Client: My target is the sn-glycerol-3-phosphate transporter from Gammaproteobacteria, possibly just one domain of it: MKRSPRCYQPWLVLLLAMPFLPGSVSAELFQKGDKVHLQLGGYVHYRSSNDYEGPPLLGNIELNKKSNWLYGLSLFNNSYGDFSQYIYIGKKWELPQIYQPLQVKLTGGLLHGYTGRWKDKLAFNHNGFAPAIIPSIGLKKGRWATDLILLGDSGLLFTIGYDVIE

My starting nanobody is: QVQLQESGGGLVQAGGSLRLSCAASGSTSSIDVMGWYRQAPGKEREFVAAITSVGITNYADSVKGRFTISRDNAKNTVYLQMNSLKPEDTAVYYCAVKLAGSLSKLYWGQGTQVTVSS

This is the structural model for those sequences.
Amino acid sequence: MKRSPRCYQPWLVLLLAMPFLPGSVSAELFQKGDKVHLQLGGYVHYRSSNDYEGPPLLGNIELNKKSNWLYGLSLFNNSYGDFSQYIYIGKKWELPQIYQPLQVKLTGGLLHGYTGRWKDKLAFNHNGFAPAIIPSIGLKKGRWATDLILLGDSGLLFTIGYDVIE
Amino acid sequence: QVQLQESGGGLVQAGGSLRLSCAASGSTSSIDVMGWYRQAPGKEREFVAAITSVGITNYADSVKGRFTISRDNAKNTVYLQMNSLKPEDTAVYYCAVKLAGSLSKLYWGQGTQVTVSS
Repeated sequence: MKRSPRCYQPWLVLLLAMPFLPGSVSAELFQKGDKVHLQLGGYVHYRSSNDYEGPPLLGNIELNKKSNWLYGLSLFNNSYGDFSQYIYIGKKWELPQIYQPLQVKLTGGLLHGYTGRWKDKLAFNHNGFAPAIIPSIGLKKGRWATDLILLGDSGLLFTIGYDVIE
Repeated sequence: QVQLQESGGGLVQAGGSLRLSCAASGSTSSIDVMGWYRQAPGKEREFVAAITSVGITNYADSVKGRFTISRDNAKNTVYLQMNSLKPEDTAVYYCAVKLAGSLSKLYWGQGTQVTVSS
């Protein structure tokens, strides 16, 4: 139990640590010009099934680097009611020559949460992890975006998103 | 419209090695994941190994350390090096391919028999 020196002069410890901890961590992960984008959305299937449980809902946090590289995490209830996650990297392209707010994204990563009797609903699913490449097309005006995420022949995911940190 | 051609199966004694190959043809520009499943008599088809277009691999627990998956993206060909084979590895091995954007649809080869004798 070696807490005595820090407890004695806590503001001195804070002053000595300030130049080394918050700035260096922030500078490596989040840089000026980067954006943190939050999305909420829902999934629409192309085909109905008796096994589907309610509309799947999704929340997402995405780091948008100024270079248009993407790093993100989606949390959602899948179509079968199980809690699932998608962790990914990706790339965004802005296409103003076609339509000013138009953007496309391509992400690649791992889906988790299709387990038990649902394990065969994703290709190459093992121990609940399945690899995926997921394209999307969207519109971005200011901090607001709406995206259509293309889930192959399974369905579509609609999101509304907002840049909460610029 | 992807066609898959497997090769390399056969009969081998326990402790031996085989190398399976699977070449994809047709509309191959969007291939995302290539891999292998197997099905032993009287059992369900099971996952063996997969490799993504960027080289990330995954293996079934029963084959880790003995099997190595690799991929030649220029030839759209996936390989499975199977070492230290055991009689329980006896199965029909199926090549499988997933396209980018798809979550569930697999294209399948016809399968190749691997038999491991004692």

How does it sit?

Consultant: All structures and outcomes here are model predictions, and real binding may differ. Numbering runs sequentially along each chain, not by an antibody scheme. The nanobody's Val33, Tyr37, Phe47, Ala50, Ala96, Lys98 and Leu106 surround the target's Phe124, while CDR2 meets the target's His126. In CDR3, Gly101 makes backbone hydrogen bonds with the target's Ile133 and Gly152, and Leu103 does so with its Ala123.

Client: What does S53R do to complex formation?

Consultant: It is predicted to make little difference. Neither serine nor arginine at this CDR2 position holds a lasting contact with the target, so we keep the starting design.

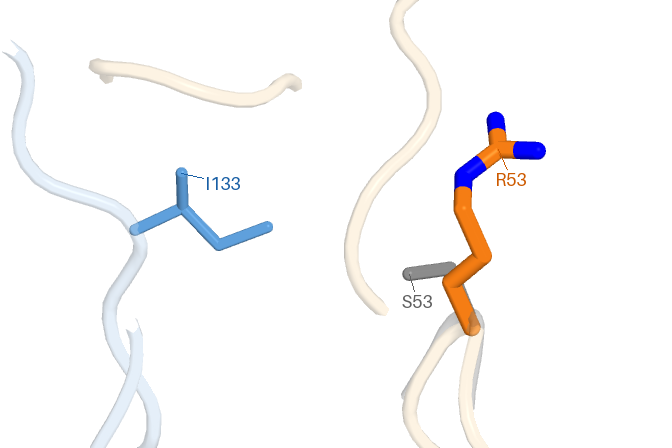
S53R near the target's Ile133, with the old side chain gray, the new one orange and target residues blue. The close-ups each come from a single predicted structure, whose polar contacts are dashed; the text goes by what most predictions agree on, which may be fewer bonds.

Client: Is K98V+A100Y+G101L beneficial?

Consultant: No, it is predicted to be very detrimental, with no reliable placement of the nanobody. Lys98 lies against the target's Ala123 and Phe124, and Ala100 against its Ile133. Leucine may crowd the close backbone pairing at Gly101, but the three replacements cannot be judged separately.

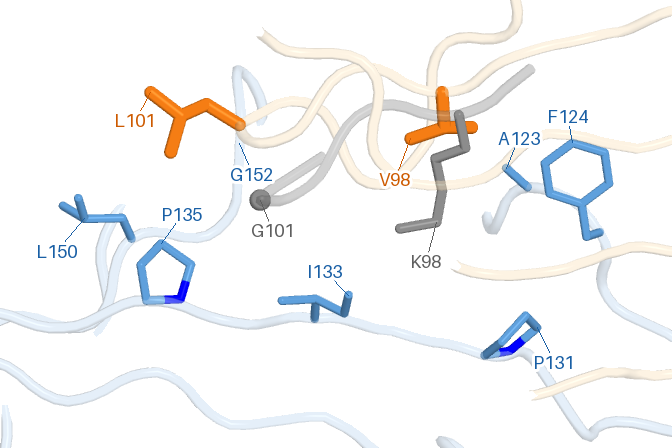
G101L and K98V with the target's Ala123, Phe124, Ile133 and Gly152.

Client: Does A50G+L103A+L106Q leave binding intact?

Consultant: No, predicted binding suffers badly and the docking becomes uncertain. Ala50 and Leu106 flank the target's Phe124, and Leu103 rests on its Ile134 and Leu151. Each replacement trims a nonpolar side chain or makes it polar, which plausibly costs hydrophobic contact.

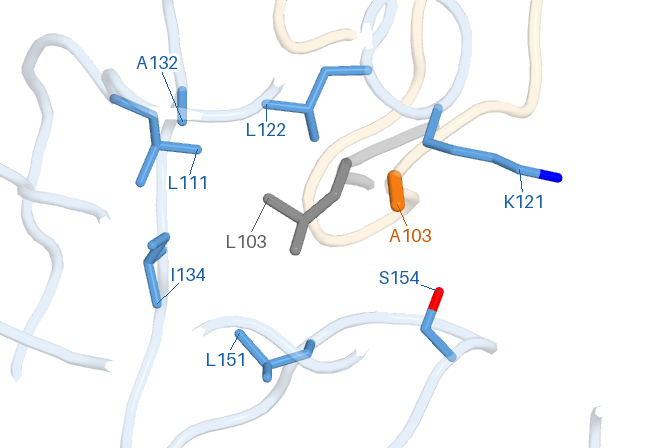
L103A with the target's Leu111, Ile134 and Leu151.

Client: How does G35P affect the complex?

Consultant: Its formation is predicted to be strongly disfavoured, leaving no dependable pose. Gly35 of CDR1 only grazes the target's Phe124. Proline adds bulk and removes a backbone hydrogen-bond donor, so it may distort the nanobody strand beneath that ring.

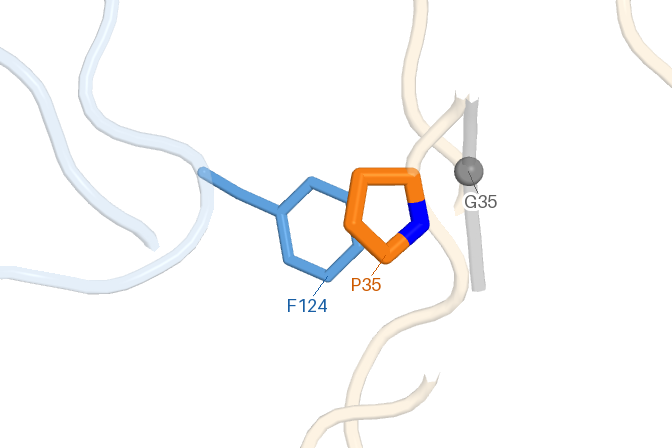
G35P laid onto the earlier design's pose, beside the target's Phe124.

Client: Does L106M help engage the target?

Consultant: Yes, it is predicted to help, and it becomes the best design so far. Methionine touches the target's Ala123 and Phe124 just as leucine does, while the nanobody's Phe47 loses contact with Phe124. The contacts do not explain the gain, though a flexible, unbranched chain may fit better.

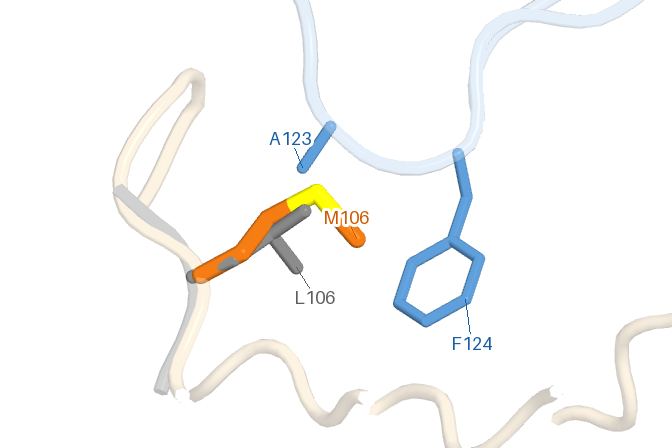
L106M with the target's Ala123 and Phe124.

Client: Does binding survive A100I?

Consultant: Yes, predicted binding is essentially untouched. Isoleucine leans on the target's Ile133 as alanine does, and the nanobody's Asp32 gains a hydrogen bond to that residue's backbone. There is apparently room for the bulk, but the replacement is not kept.

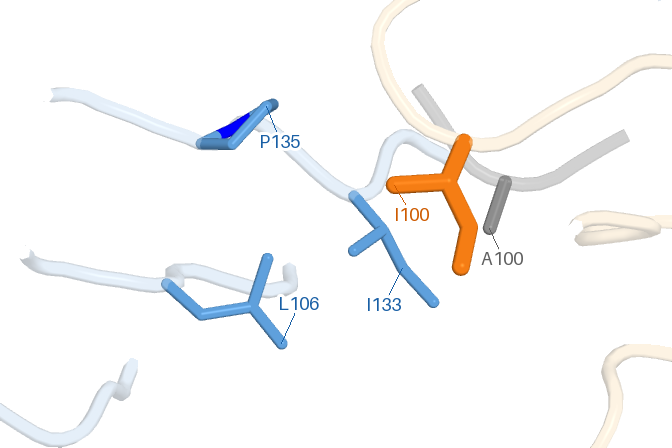
A100I with the target's Ile133 and Pro135.

Client: What happens with D32E+V33E+G35N?

Consultant: Complex formation is predicted to be heavily disfavoured, and no clear pose emerges. In CDR1, Asp32 touches the target's Ile133, and Val33 its Phe124 and Pro131. A charge at 33 and a polar group at 35 probably suit this greasy patch poorly, though neither is tested alone.

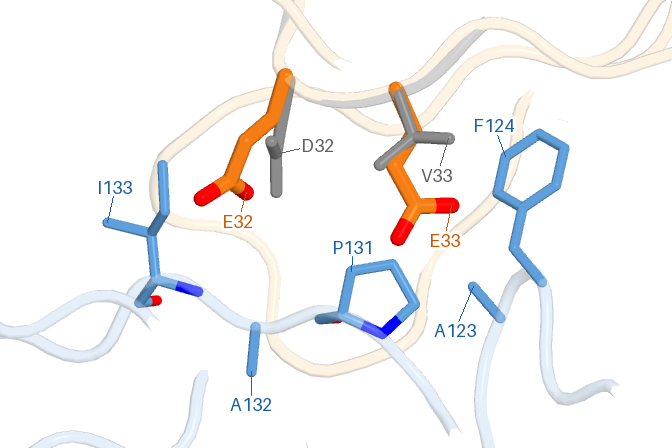
V33E and D32E laid onto the earlier design's pose, with the target's Phe124, Pro131 and Ile133.

Client: Is D32E+Y59W+L103G an advantage?

Consultant: No, it is expected to be highly detrimental, and the binding arrangement is unresolved. Asp32 adjoins the target's Ile133, and Tyr59 merely brushes its His126. Glycine at 103 removes the side chain lying on the target's Ile134 and Leu151 and may loosen CDR3, but any of the three could be responsible.

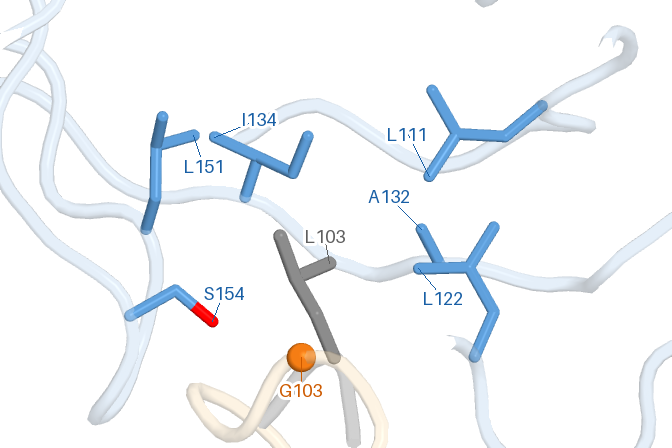
L103G laid onto the earlier design's pose, with the target's Leu111, Ile134 and Leu151.

Client: Does binding hold up with L99Y+A100I+K105R?

Consultant: Yes, it is predicted to stay about level, so L106M alone remains the best design so far. Position 99 stays clear of the target, and Ile100 meets its Ile133. Arg105 forms a salt bridge with the target's Asp153, which lysine hardly reaches, yet the set brings no net gain.

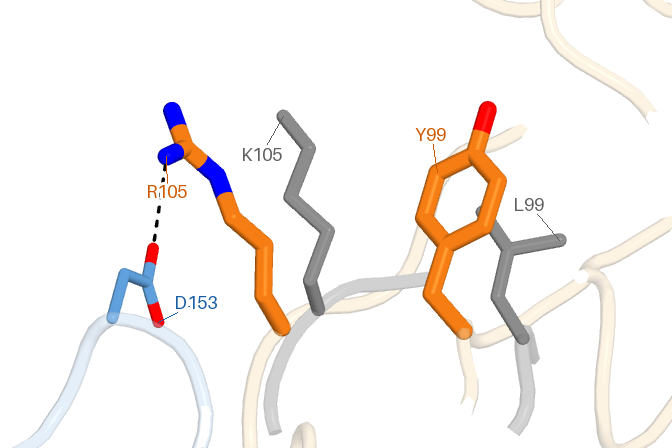
K105R and L99Y with the target's Asp153.

Client: And the effect of N58D on the complex?

Consultant: Its formation is predicted to be favoured, so Asp58 joins Met106 in the best design so far. Asparagine here in CDR2 only skims the target's His126, whereas aspartate sits against it and makes a hydrogen bond. The carboxylate is probably a better acceptor for the histidine ring.

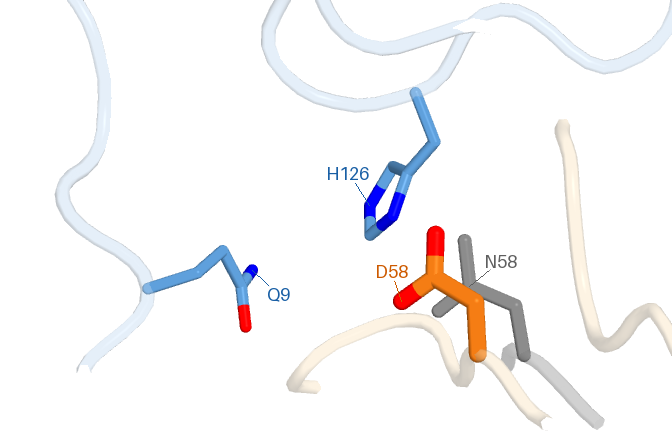
N58D with the target's His126 and Gln9.

Client: Can A100I+S104Y+K105R be regarded as beneficial?

Consultant: Yes, it is predicted to be, and all three are carried forward. Ser104 has only glancing contacts, but Tyr104 hydrogen-bonds to the target's Ser79 and Tyr114 and nestles against its Tyr80, Lys121 and Leu122. Ile100 spans the target's Ile133 and Pro135, and Arg105 pairs with its Asp153.

There are costs: Leu103 leaves the target's Ile134 and Leu151, Gly101 loses its bond to the target's Gly152, and the nanobody's Glu44 nears the like-charged target Asp120. Since the other two replacements brought no gain earlier, tyrosine is the likeliest contributor, although this step does not isolate it.

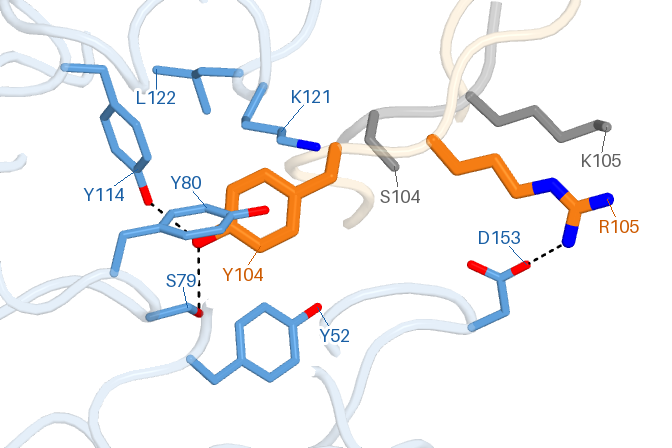
S104Y and K105R with the target's Ser79, Tyr80, Tyr114, Lys121, Leu122 and Asp153.

Client: Is binding preserved with T57S+L103A+Y104L?

Consultant: No, it is predicted to be severely impaired. Position 57 stays off the target, and Ala103 retains the backbone bond to its Ala123. Leu104 still touches the target's Lys121 and Leu122 but loses Ser79, Tyr80 and Tyr114. That suggests the tyrosine's ring and hydroxyl matter, though shrinking Leu103 may also hurt.

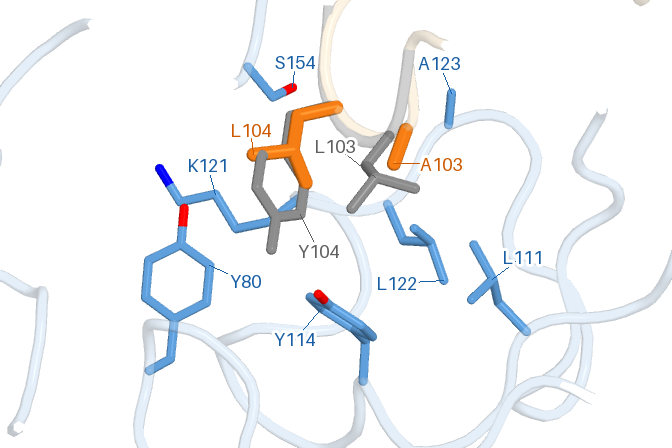
Y104L and L103A with the target's Tyr80, Tyr114, Lys121, Leu122 and Ala123.

Client: What does I100V mean for complex formation?

Consultant: It is predicted to be largely unaffected. Valine covers the target's Ile133 and Pro135 too, so isoleucine's extra carbon seems dispensable. We stay with Ile100.

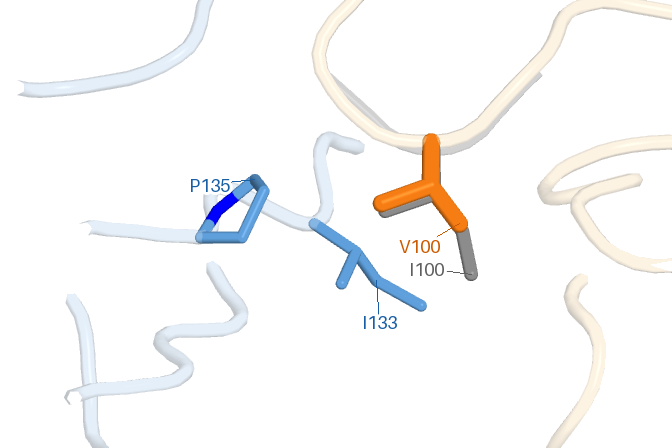
I100V with the target's Ile133 and Pro135.

Client: Is A50V+S102T+L103S helpful?

Consultant: No, it is predicted to do great harm, with no trustworthy pose. Ala50 abuts the target's Phe124, where valine may be too bulky. Ser102 only skirts the target's Leu151 to Asp153, and Leu103 bonds through its backbone to the target's Ala123. Serine at 103 could be a poor match for the nonpolar surroundings, but the cause is unresolved.

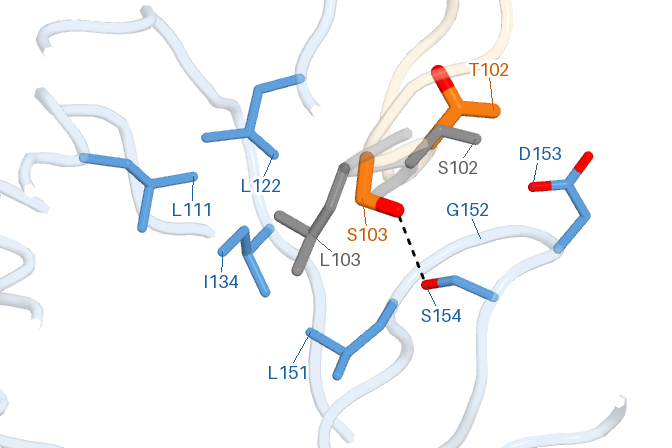
L103S and S102T with the target's Ile134, Leu151, Gly152 and Asp153.

Client: Does G35Y+Y59E+K98N leave binding intact?

Consultant: No, predicted binding falls sharply, and the nanobody cannot be placed with confidence. Tyrosine at 35 may fill space that the target's Phe124 needs, while asparagine shortens the Lys98 chain lining it and Ala123. Tyr59 has only marginal contact with the target's His126. Again, the effects are entangled.

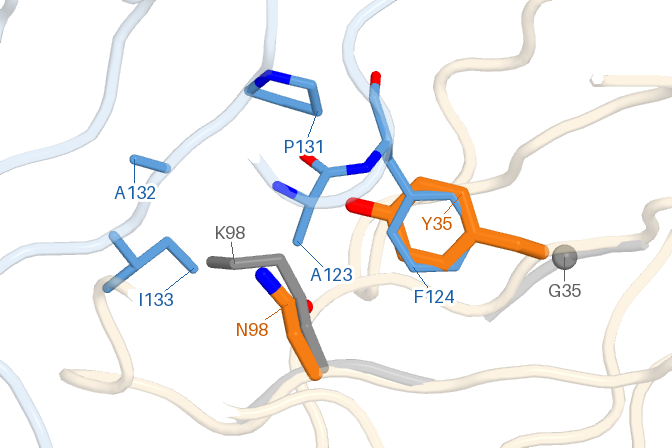
K98N and G35Y laid onto the earlier design's pose, with the target's Ala123, Phe124 and Pro131.

Client: Which design is best overall?

Consultant: The one carrying N58D+A100I+S104Y+K105R+L106M. It is predicted to bind far better than the start, with a confidently modelled interface: QVQLQESGGGLVQAGGSLRLSCAASGSTSSIDVMGWYRQAPGKEREFVAAITSVGITDYADSVKGRFTISRDNAKNTVYLQMNSLKPEDTAVYYCAVKLIGSLYRMYWGQGTQVTVSS

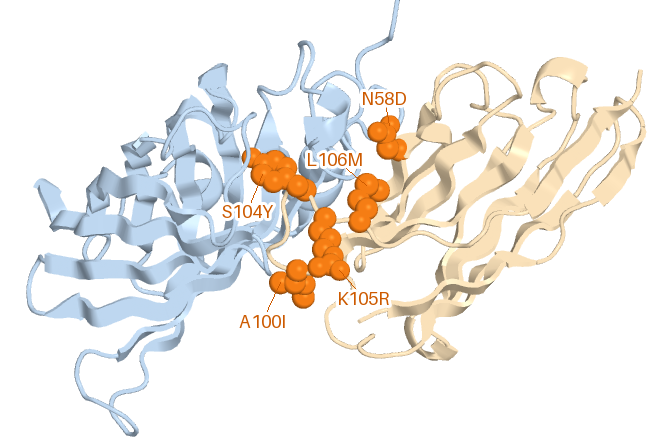
The final complex, with the target pale blue, the nanobody pale orange and side chains that differ from the start as orange spheres.

Client: So what does this target want from a binder?

Consultant: The predictions favour a snug pocket around the target's Phe124, built from Val33, Tyr37, Ala50, Ala96, Lys98 and Met106, with glycine at 35. They favour aspartate at 58 for the target's His126 and, probably, tyrosine at 104 for its Ser79 and Tyr114. Gly101 and Leu103 supply the CDR3 backbone bonds. Position 100 accepts alanine, valine or isoleucine, and Arg105 pairs with the target's Asp153 without a demonstrated benefit of its own.

They argue against proline at 35. More tentatively, since these replacements come only in groups, avoid crowding the Phe124 pocket, adding polar groups to it, enlarging Gly101, or shrinking Leu103 or Tyr104.